The target is the intein N-terminal splicing region from Flavobacteriaceae.

Target sequence: MKVLFFIIVLLTVQSCTTKKYIQKRQLPEGIKSATEEIYVVENNQKKLLHKKQMVFTRNGRIKYSKTVDSLGNLLQKTKKKLWFEVELYPDKEPYYCKTRWKPNHRERISCYTKKQYKENEAIYHYNKDGTIDKIVDNFTSFNTRYFFYTNKELSKIVTKDKKDTSIDEVLISCETKDEKGACLKEIRISNKTNNKEEILFSPNYD

Starting minibinder sequence: EEFEIKLEKAFRENFKNVDTKNKEALKKFVYKYYKIKKAYDGEDFYEEDFRDDLLDFLLDEDVEFTKEDFDEMVR

Folding the sequences together gives this model.
């Protein structure tokens, strides 16, 4: 059960094909790159799960990312191409991901193999300020993740299945911010499993 | 996929020969690939997607342009 909630957090930050990643993450304008480290916290001890390095376009999209595990083994790379994004995994063929804008503050994000087999798809719904309202998985799980904000900061994600039954609730808080408003230390706690994660974020504005 | 990979390669190779300070040459070049991409994508083509992808590309190539010039290219 604890492994499932870890995957949910990873999926939340894995979308590199979305147009304005910095708006979705509530990151400061002008950010150039960042490193993100995710730890599982148990008995007041923390264990690194992954480290993700990101480089951003001037328009606030991910240009390049690389995710490694605690031993430095590659888990994923992404690279923004002109018309699509490439996702690379060590044990799989590449995925080719497309973002298609939809009216009423929505995006459809779909990923395909080279042979054009669809591997996943989701519909992102946005608030007027560009933050995520909800993510509808319309391909694999058919779960919906609802994003809630307190004082304009992400504070909770509720996952519901297709029958509208709540299957997870993750409470989110920011402990430390830099001078530009980026959250440097974020705590996530599932109220169903008590799984606790600590996310350290190291932005670079130069 | 394979066609879009080849299209990007062609776009980038031919872009090297475009005088980006000549706004009409740049506009003509962009329009050529706009037509190809639109024809390929069909019902999946959205102007805003092409516009956003082009903007990212031009900024990454350090092409100088005004907002008005860019809007003219992708109108």
């Amino acid at each position: 059960m604890k492994v499932l909630f870890f995957i949910i957090v990873l999926l939340t930050v894995q979308s590199c094909t979305t147009k304005k990643y910095i708006q979705k993450r509530q990151l400061p304008e002008g950010i150039k790159s960042a490193t993100e480290e995710i730890y599982v916290v148990e008995n007041n001890q923390k264990k690194l799960l992954h480290k993700k390095q990101m480089v951003f376009t001037r328009n606030g999209r991910i240009k390049y990312s690389k995710t490694v595990d605690s031993l430095g083994n590659l888990l994923q790379k992404t690279k923004k191409k002109l018309w699509f994004e490439v996702e690379l995994y060590p044990d799989k063929e590449p995925y080719y991901c497309k973002t298609r804008w939809k009216p009423n503050h929505r995006e459809r994000i779909s990923c395909y193999t080279k042979k054009q087999y669809k591997e996943n798809e989701a519909i992102y719904h946005y608030n007027k300020d560009g933050t995520i309202d909800k993510i509808v998985d319309n391909f694999t799980s058919f779960n919906t993740r609802y994003f809630f904000y307190t004082n304009k900061e992400l504070s909770k994600i509720v996952t519901k299945d297709k029958k509208d039954t709540s299957i997870d609730e993750v409470l989110i808080s920011c402990e430390t911010k830099d001078e530009k408003g980026a959250c440097l230390k974020e705590i996530r706690i599932s109220n169903k499993t008590n799984n606790k994660e600590e996310i350290l974020f190291s932005p670079n504005y130069d | 996929e394979e066609f879009e990979i080849k299209l990007e390669k062609a776009f980038r190779e031919n872009f090297k020969n475009v005088d980006t300070k000549n706004k009409e040459a740049l506009k003509k070049f962009v329009y050529k690939y706009y037509k190809i991409k639109k024809a390929y994508d069909g019902e999946d083509f959205y102007e805003e997607d092409f516009r956003d992808d082009l903007l990212d590309f031009l900024l990454d190539e350090d092409v100088e342009f005004t907002k008005e010039d860019f809007d003219e290219m992708v109108r």

All structures and binding effects described here are computed predictions, and none is an experimental measurement.

## Candidate 1: L59E

With L59E introduced, the predicted affinity of the binder for the target rises. In the starting design, L59 in helix 3 lies against target R58 and hydrogen bonds to it through the binder backbone. The glutamate still rests on R58, although the hydrogen bond is gone. An acidic side chain plausibly suits this positively charged neighbor better than a purely hydrocarbon one.

The binder also shifts on the target, so the gain may not be local. Binder E8 picks up target W83 and F84, while binder E1 leaves target Q116 and binder E4 leaves target F84. This candidate becomes the parent, the design on which further mutations are made.

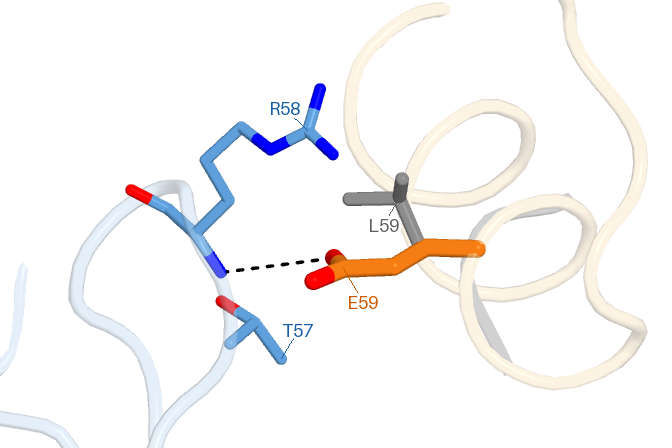
L59E beside target T57 and R58, with the old binder laid onto the new pose, the old side chain gray, the new one orange and target residues blue. These views use one predicted model apiece and draw its polar contacts as dashes; the description keeps to bonds found in a majority of the models.

## Candidate 2: D53Q

The D53Q variant is predicted to lose affinity for the target. In the parent, D53 in helix 3 forms salt bridges with target R61 and K80 and touches L82. Glutamine still reaches R61 and L82, but its neutral amide cannot form an ion pair. The lost salt bridges are a likely cost in this pose, and new contacts elsewhere, including a salt bridge from binder D49 to target R61, apparently do not repay it. The parent keeps D53.

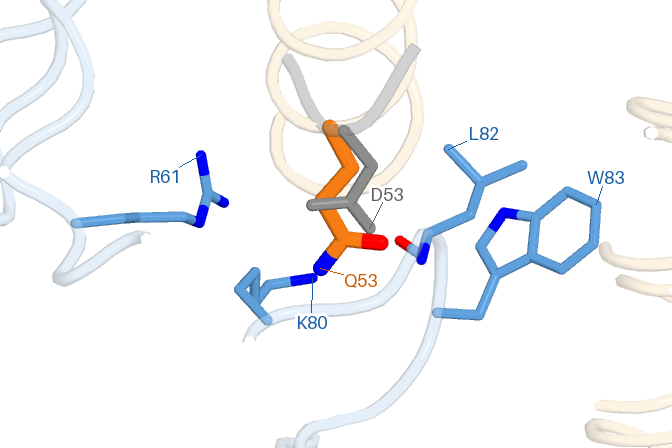
D53Q with target R61, K80, L82 and W83.

## Candidate 3: Y46L

What Y46L produces is essentially unaltered predicted binding. The tyrosine, in the binder loop before helix 3, leans on target K102, whereas the leucine meets the neighboring W101. Binder E4 also gains a salt bridge with target R100. One modest contact seems to replace another, suggesting that the aromatic ring is dispensable here. The mutation is not carried forward.

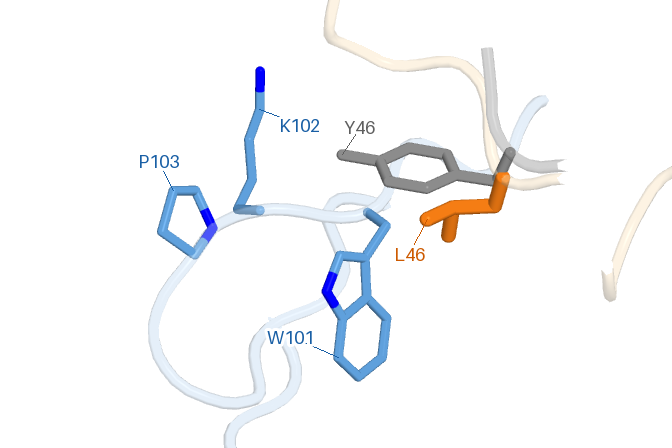
Y46L with target W101, K102 and P103.

## Candidate 4: E59Y

Of the parent and the E59Y variant, neither is predicted to be the clearly better binder. Tyrosine lies against target R58, as the glutamate does. Elsewhere, binder E48 gains a salt bridge with target K102, and binder I5 loses touch with target F84.

This refines our reading of position 59. A neutral residue does about as well as an acidic one, so negative charge is not required. Glutamate and tyrosine both have a polar end, which leucine lacks and which may suit an arginine neighbor. E59 stays.

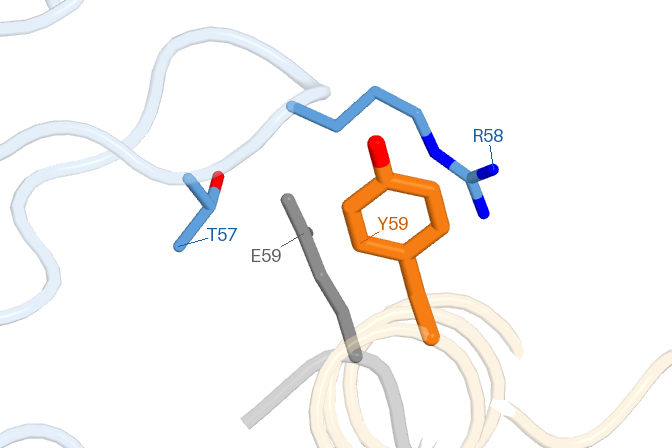
E59Y with target T57 and R58.

## Candidate 5: L7F/E8W

L7F/E8W is expected to make the design a looser binder than the parent. Both positions lie in helix 1. Phenylalanine at position 7 keeps the leucine's contact with target W83. Binder E8 spans target K81, L82, W83 and F84, and the tryptophan retains all of these except W83. In helix 3, the backbone of binder F50 gains a hydrogen bond to target W83, and binder D53 moves from target L82 to W83.

The added rings may be too bulky to settle well around this patch. Because the mutations arrive together, we cannot assign the loss to either, and neither is kept.

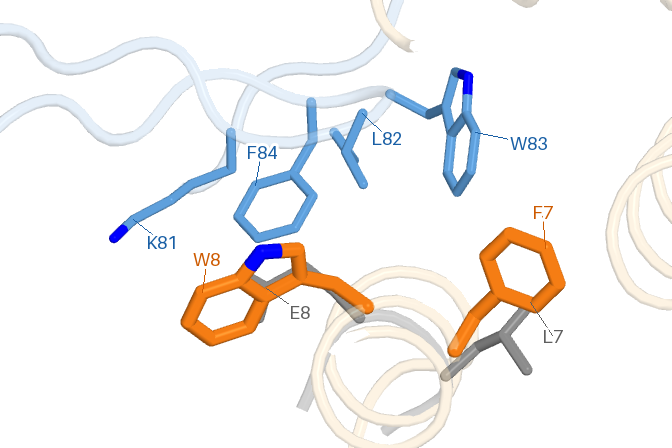
L7F/E8W with target K81, L82, W83 and F84.

## Candidate 6: E8R/D53G

Predicted affinity for the target after E8R/D53G is about unchanged. The arginine in helix 1 keeps contact with target K81, L82 and F84, but loses W83 and brings a positive charge close to that of K81. The glycine in helix 3 gives up the salt bridges with target R61 and K80 and only grazes R61 and L82.

Both changes look unfavorable locally, but the binder repositions, and its Y46 now reaches target T99 and hydrogen bonds to target E107. These gains may offset the losses. Set beside D53Q, the result suggests that the value of the D53 salt bridges depends on the pose and the surrounding sequence. The parent is retained.

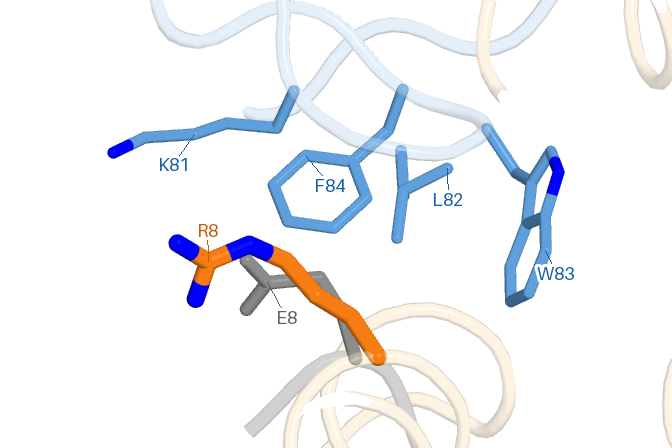
E8R with target K81, L82, W83 and F84.

## Candidate 7: Y46I

With Y46I in place, the computed affinity holds steady. Where the parent's tyrosine rests on target K102, the branched isoleucine touches T99, W101 and K102. A wider spread of contacts need not mean more binding energy, particularly from a loop that may be flexible. Tyrosine, leucine and isoleucine serve about equally here, and Y46 remains.

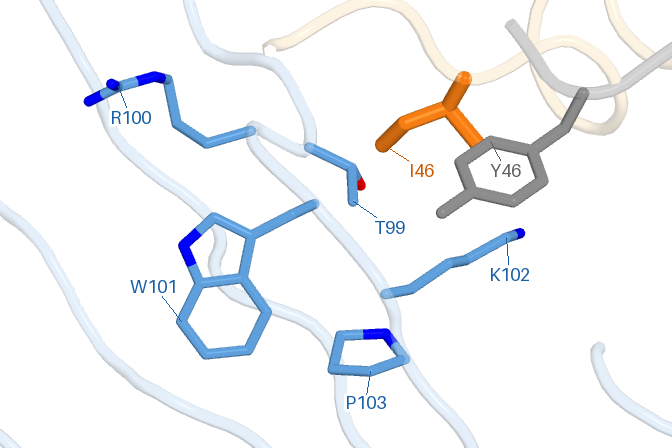
Y46I with target T99, R100, W101, K102 and P103.

## Candidate 8: I5Y

The I5Y variant is predicted to keep roughly the affinity of the parent. I5 in helix 1 sits against the aromatic target residues F84 and Y96, and tyrosine takes the same partners. This surface appears to accept either an aliphatic or an aromatic side chain. New contacts elsewhere, among them a hydrogen bond from binder E8 to the backbone of target L82 and a salt bridge from binder D49 to target R61, bring no net benefit. The parent keeps I5.

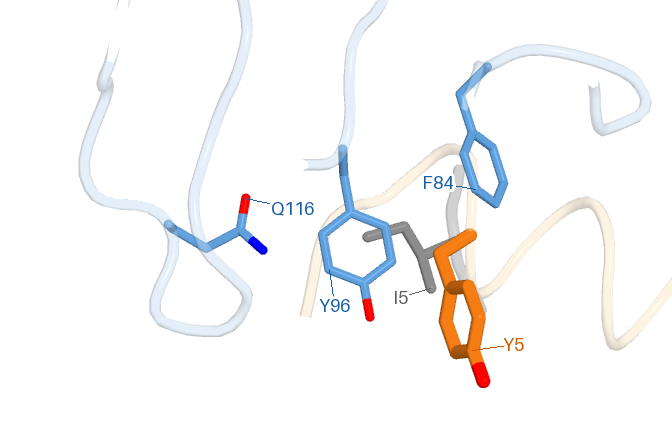
I5Y with target F84, Y96 and Q116.

## Candidate 9: E8L/D56I

What E8L/D56I produces is weaker predicted binding. In the parent, E8 in helix 1 lies along target K81 through F84. D56 in helix 3 touches target T57, hydrogen bonds to N59 and forms a salt bridge with R61.

The variant cannot be placed reliably on the target, so its contacts are unknown. Isoleucine cannot make the polar interactions of D56, which offers one explanation, but the loss of glutamate at position 8 may matter too. Both mutations are dropped.

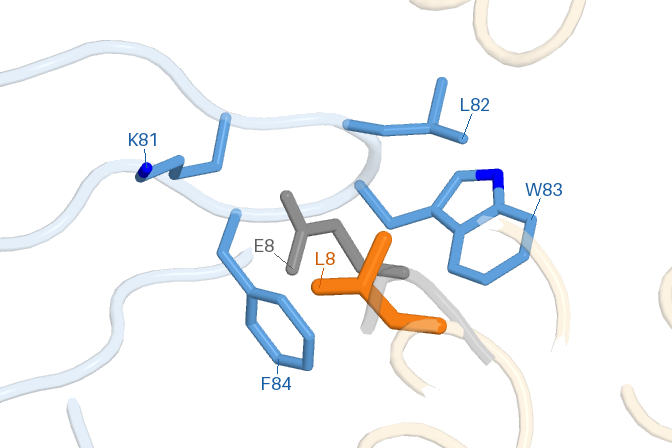
E8L with target K81, L82, W83 and F84.

## Candidate 10: L26V

Between the parent and the L26V variant, the predictions favor neither as a binder. Position 26 lies in helix 2, and neither leucine nor the smaller valine makes a lasting contact with the target. A conservative change away from the interface often matters little, provided the fold tolerates it. L26 stays.

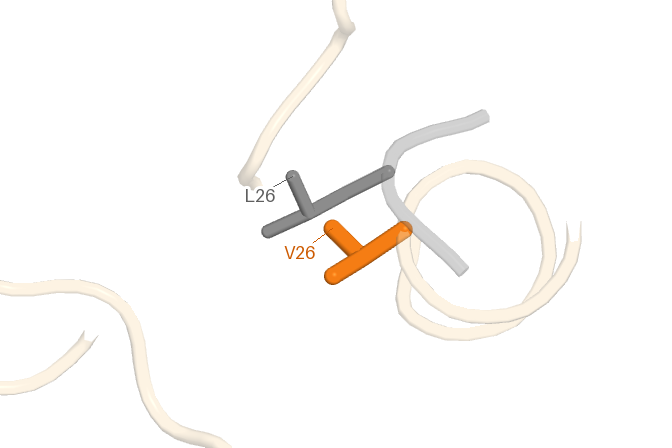
L26V, with no target residue close enough to be drawn.

## Candidate 11: F57L

F57L is expected to leave the binder neither tighter nor looser than the parent. F57 in helix 3 contacts target L82, and leucine preserves that contact, although binder D53 slips off L82. A medium-sized hydrophobic side chain seems sufficient at this position. The mutation is not adopted.

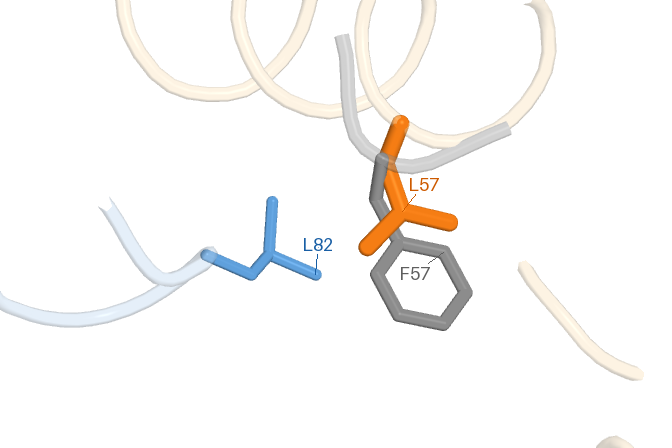
F57L with target L82.

## Candidate 12: F50D/L54I

Predicted affinity after F50D/L54I is improved. Both positions lie in helix 3. The parent's F50 rests against target W83, which the aspartate only brushes. At position 54, leucine and isoleucine alike make only glancing contact with target L82. Binder D53 and F57 also lose their contacts with L82, so local packing does not explain the gain.

The additions are salt bridges elsewhere, from binder E4 and D41 to target R100 and from binder D49 to target R61. A more acidic binder may settle better against this basic surface, although neither mutation is tested alone and neither can take the credit. Both join L59E in the new parent.

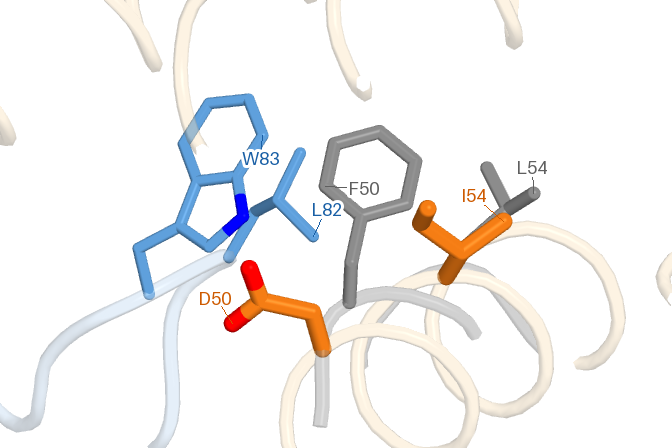
F50D/L54I with target L82 and W83.

## Candidate 13: L7Y

With L7Y introduced, the predicted affinity falls sharply. Leucine and tyrosine at this helix 1 position both contact target W83, so the contacts alone do not account for the drop. One possibility is that a large, rigid ring fits poorly beside W83, with a further cost if its hydroxyl is buried without a partner. That would agree with the loss for L7F/E8W, though that pair does not isolate position 7. The parent keeps L7.

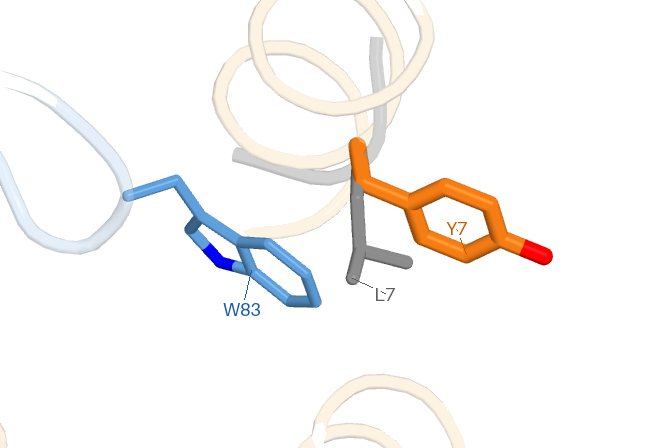
L7Y with target W83.

## Candidate 14: E1M

The E1M variant is predicted to gain affinity for the target. At the binder's N-terminus, the glutamate scarcely reaches target K114 and Q116. Methionine instead settles against target F84, Y96, K98 and Y112, and its backbone hydrogen bonds to Q116.

A flexible, nonpolar side chain is well suited to aromatic rings and to the hydrocarbon stem of a lysine. This packing probably outweighs the loss of the salt bridges from binder E4 and D41 to target R100. E1M is carried into the parent.

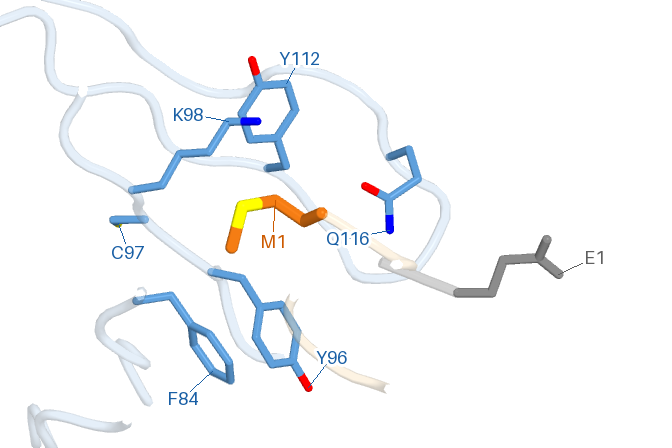
E1M with target F84, Y96, C97, K98, Y112 and Q116, the old binder laid onto the new pose.

## Candidate 15: K37E/F65Y

What K37E/F65Y produces is far weaker predicted binding. K37 in helix 2 lies against target W83, and the glutamate keeps that contact while adding salt bridges with target K98 and R100. F65, in the binder loop after helix 3, contacts target V13, whereas the tyrosine leaves V13 and only skims R58.

The binder shifts as well. Its M1 and E2 form backbone hydrogen bonds with target K114, but E2 loses target Q116 and binder I5 loses target F84. Lost hydrophobic packing may outweigh the new polar contacts, though we cannot separate the effects of the two mutations. Added salt bridges are no guarantee of a better design, and the pair is set aside.

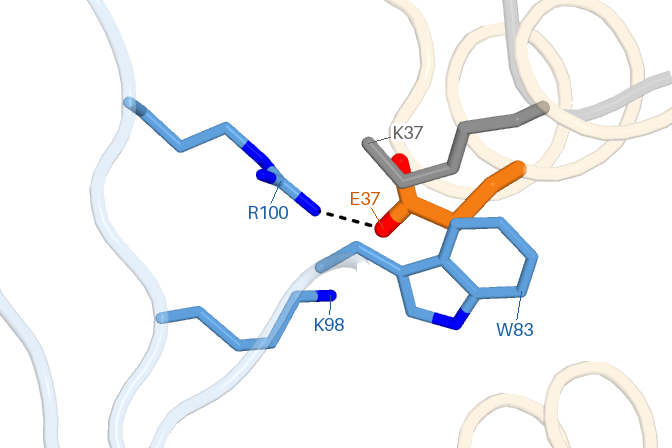
K37E with target W83, K98 and R100.

## What the predictions favor

The best design overall is candidate 14, which carries E1M/F50D/L54I/L59E. It is predicted to bind far better than the starting design, and its interface is modelled with confidence.

Final sequence: MEFEIKLEKAFRENFKNVDTKNKEALKKFVYKYYKIKKAYDGEDFYEEDDRDDILDFLEDEDVEFTKEDFDEMVR

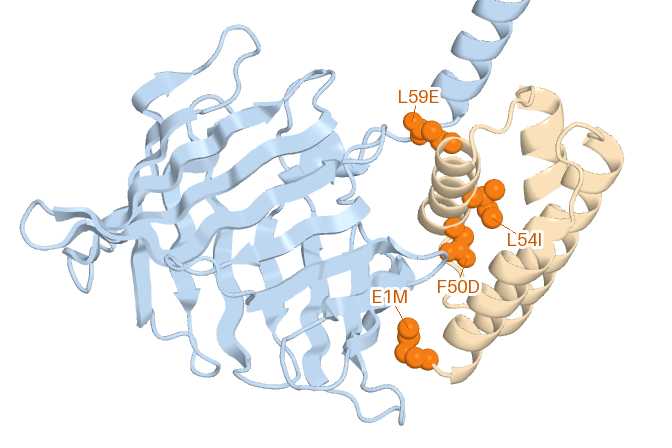
The whole final complex, with the target pale blue, the binder pale orange and the side chains of E1M/F50D/L54I/L59E as orange spheres.

At the binder's N-terminus and along helix 1, the predictions favor nonpolar packing against the target's aromatic surface. Methionine at position 1 covers target F84, Y96 and Y112, and position 5 accepts isoleucine or tyrosine against F84 and Y96. Leucine is preferred at position 7, where it joins binder E8, F11 and K37 around target W83.

Along helix 3, they favor acidic or polar side chains facing the target's basic residues. Binder D53 pairs with target R61 and K80, D56 with target R61, and D60 with target K63. Position 59 does better with glutamate or tyrosine than with leucine beside target R58, and D50 and I54 are supported as a pair. Farther along, binder F65 and F70 lie against target V13 and C16, although their contributions are not isolated. There is latitude at binder positions 26, 46 and 57, where the aliphatic replacements tried change little.

The predictions argue against tyrosine at position 7, and perhaps aromatic rings there in general, and against replacing D53 with glutamine. They also disfavor the combinations L7F/E8W, E8L/D56I and especially K37E/F65Y. The favored binder keeps well-fitted hydrophobic side chains on the target's aromatic patch and presents a largely acidic helix to the arginines and lysines beside it.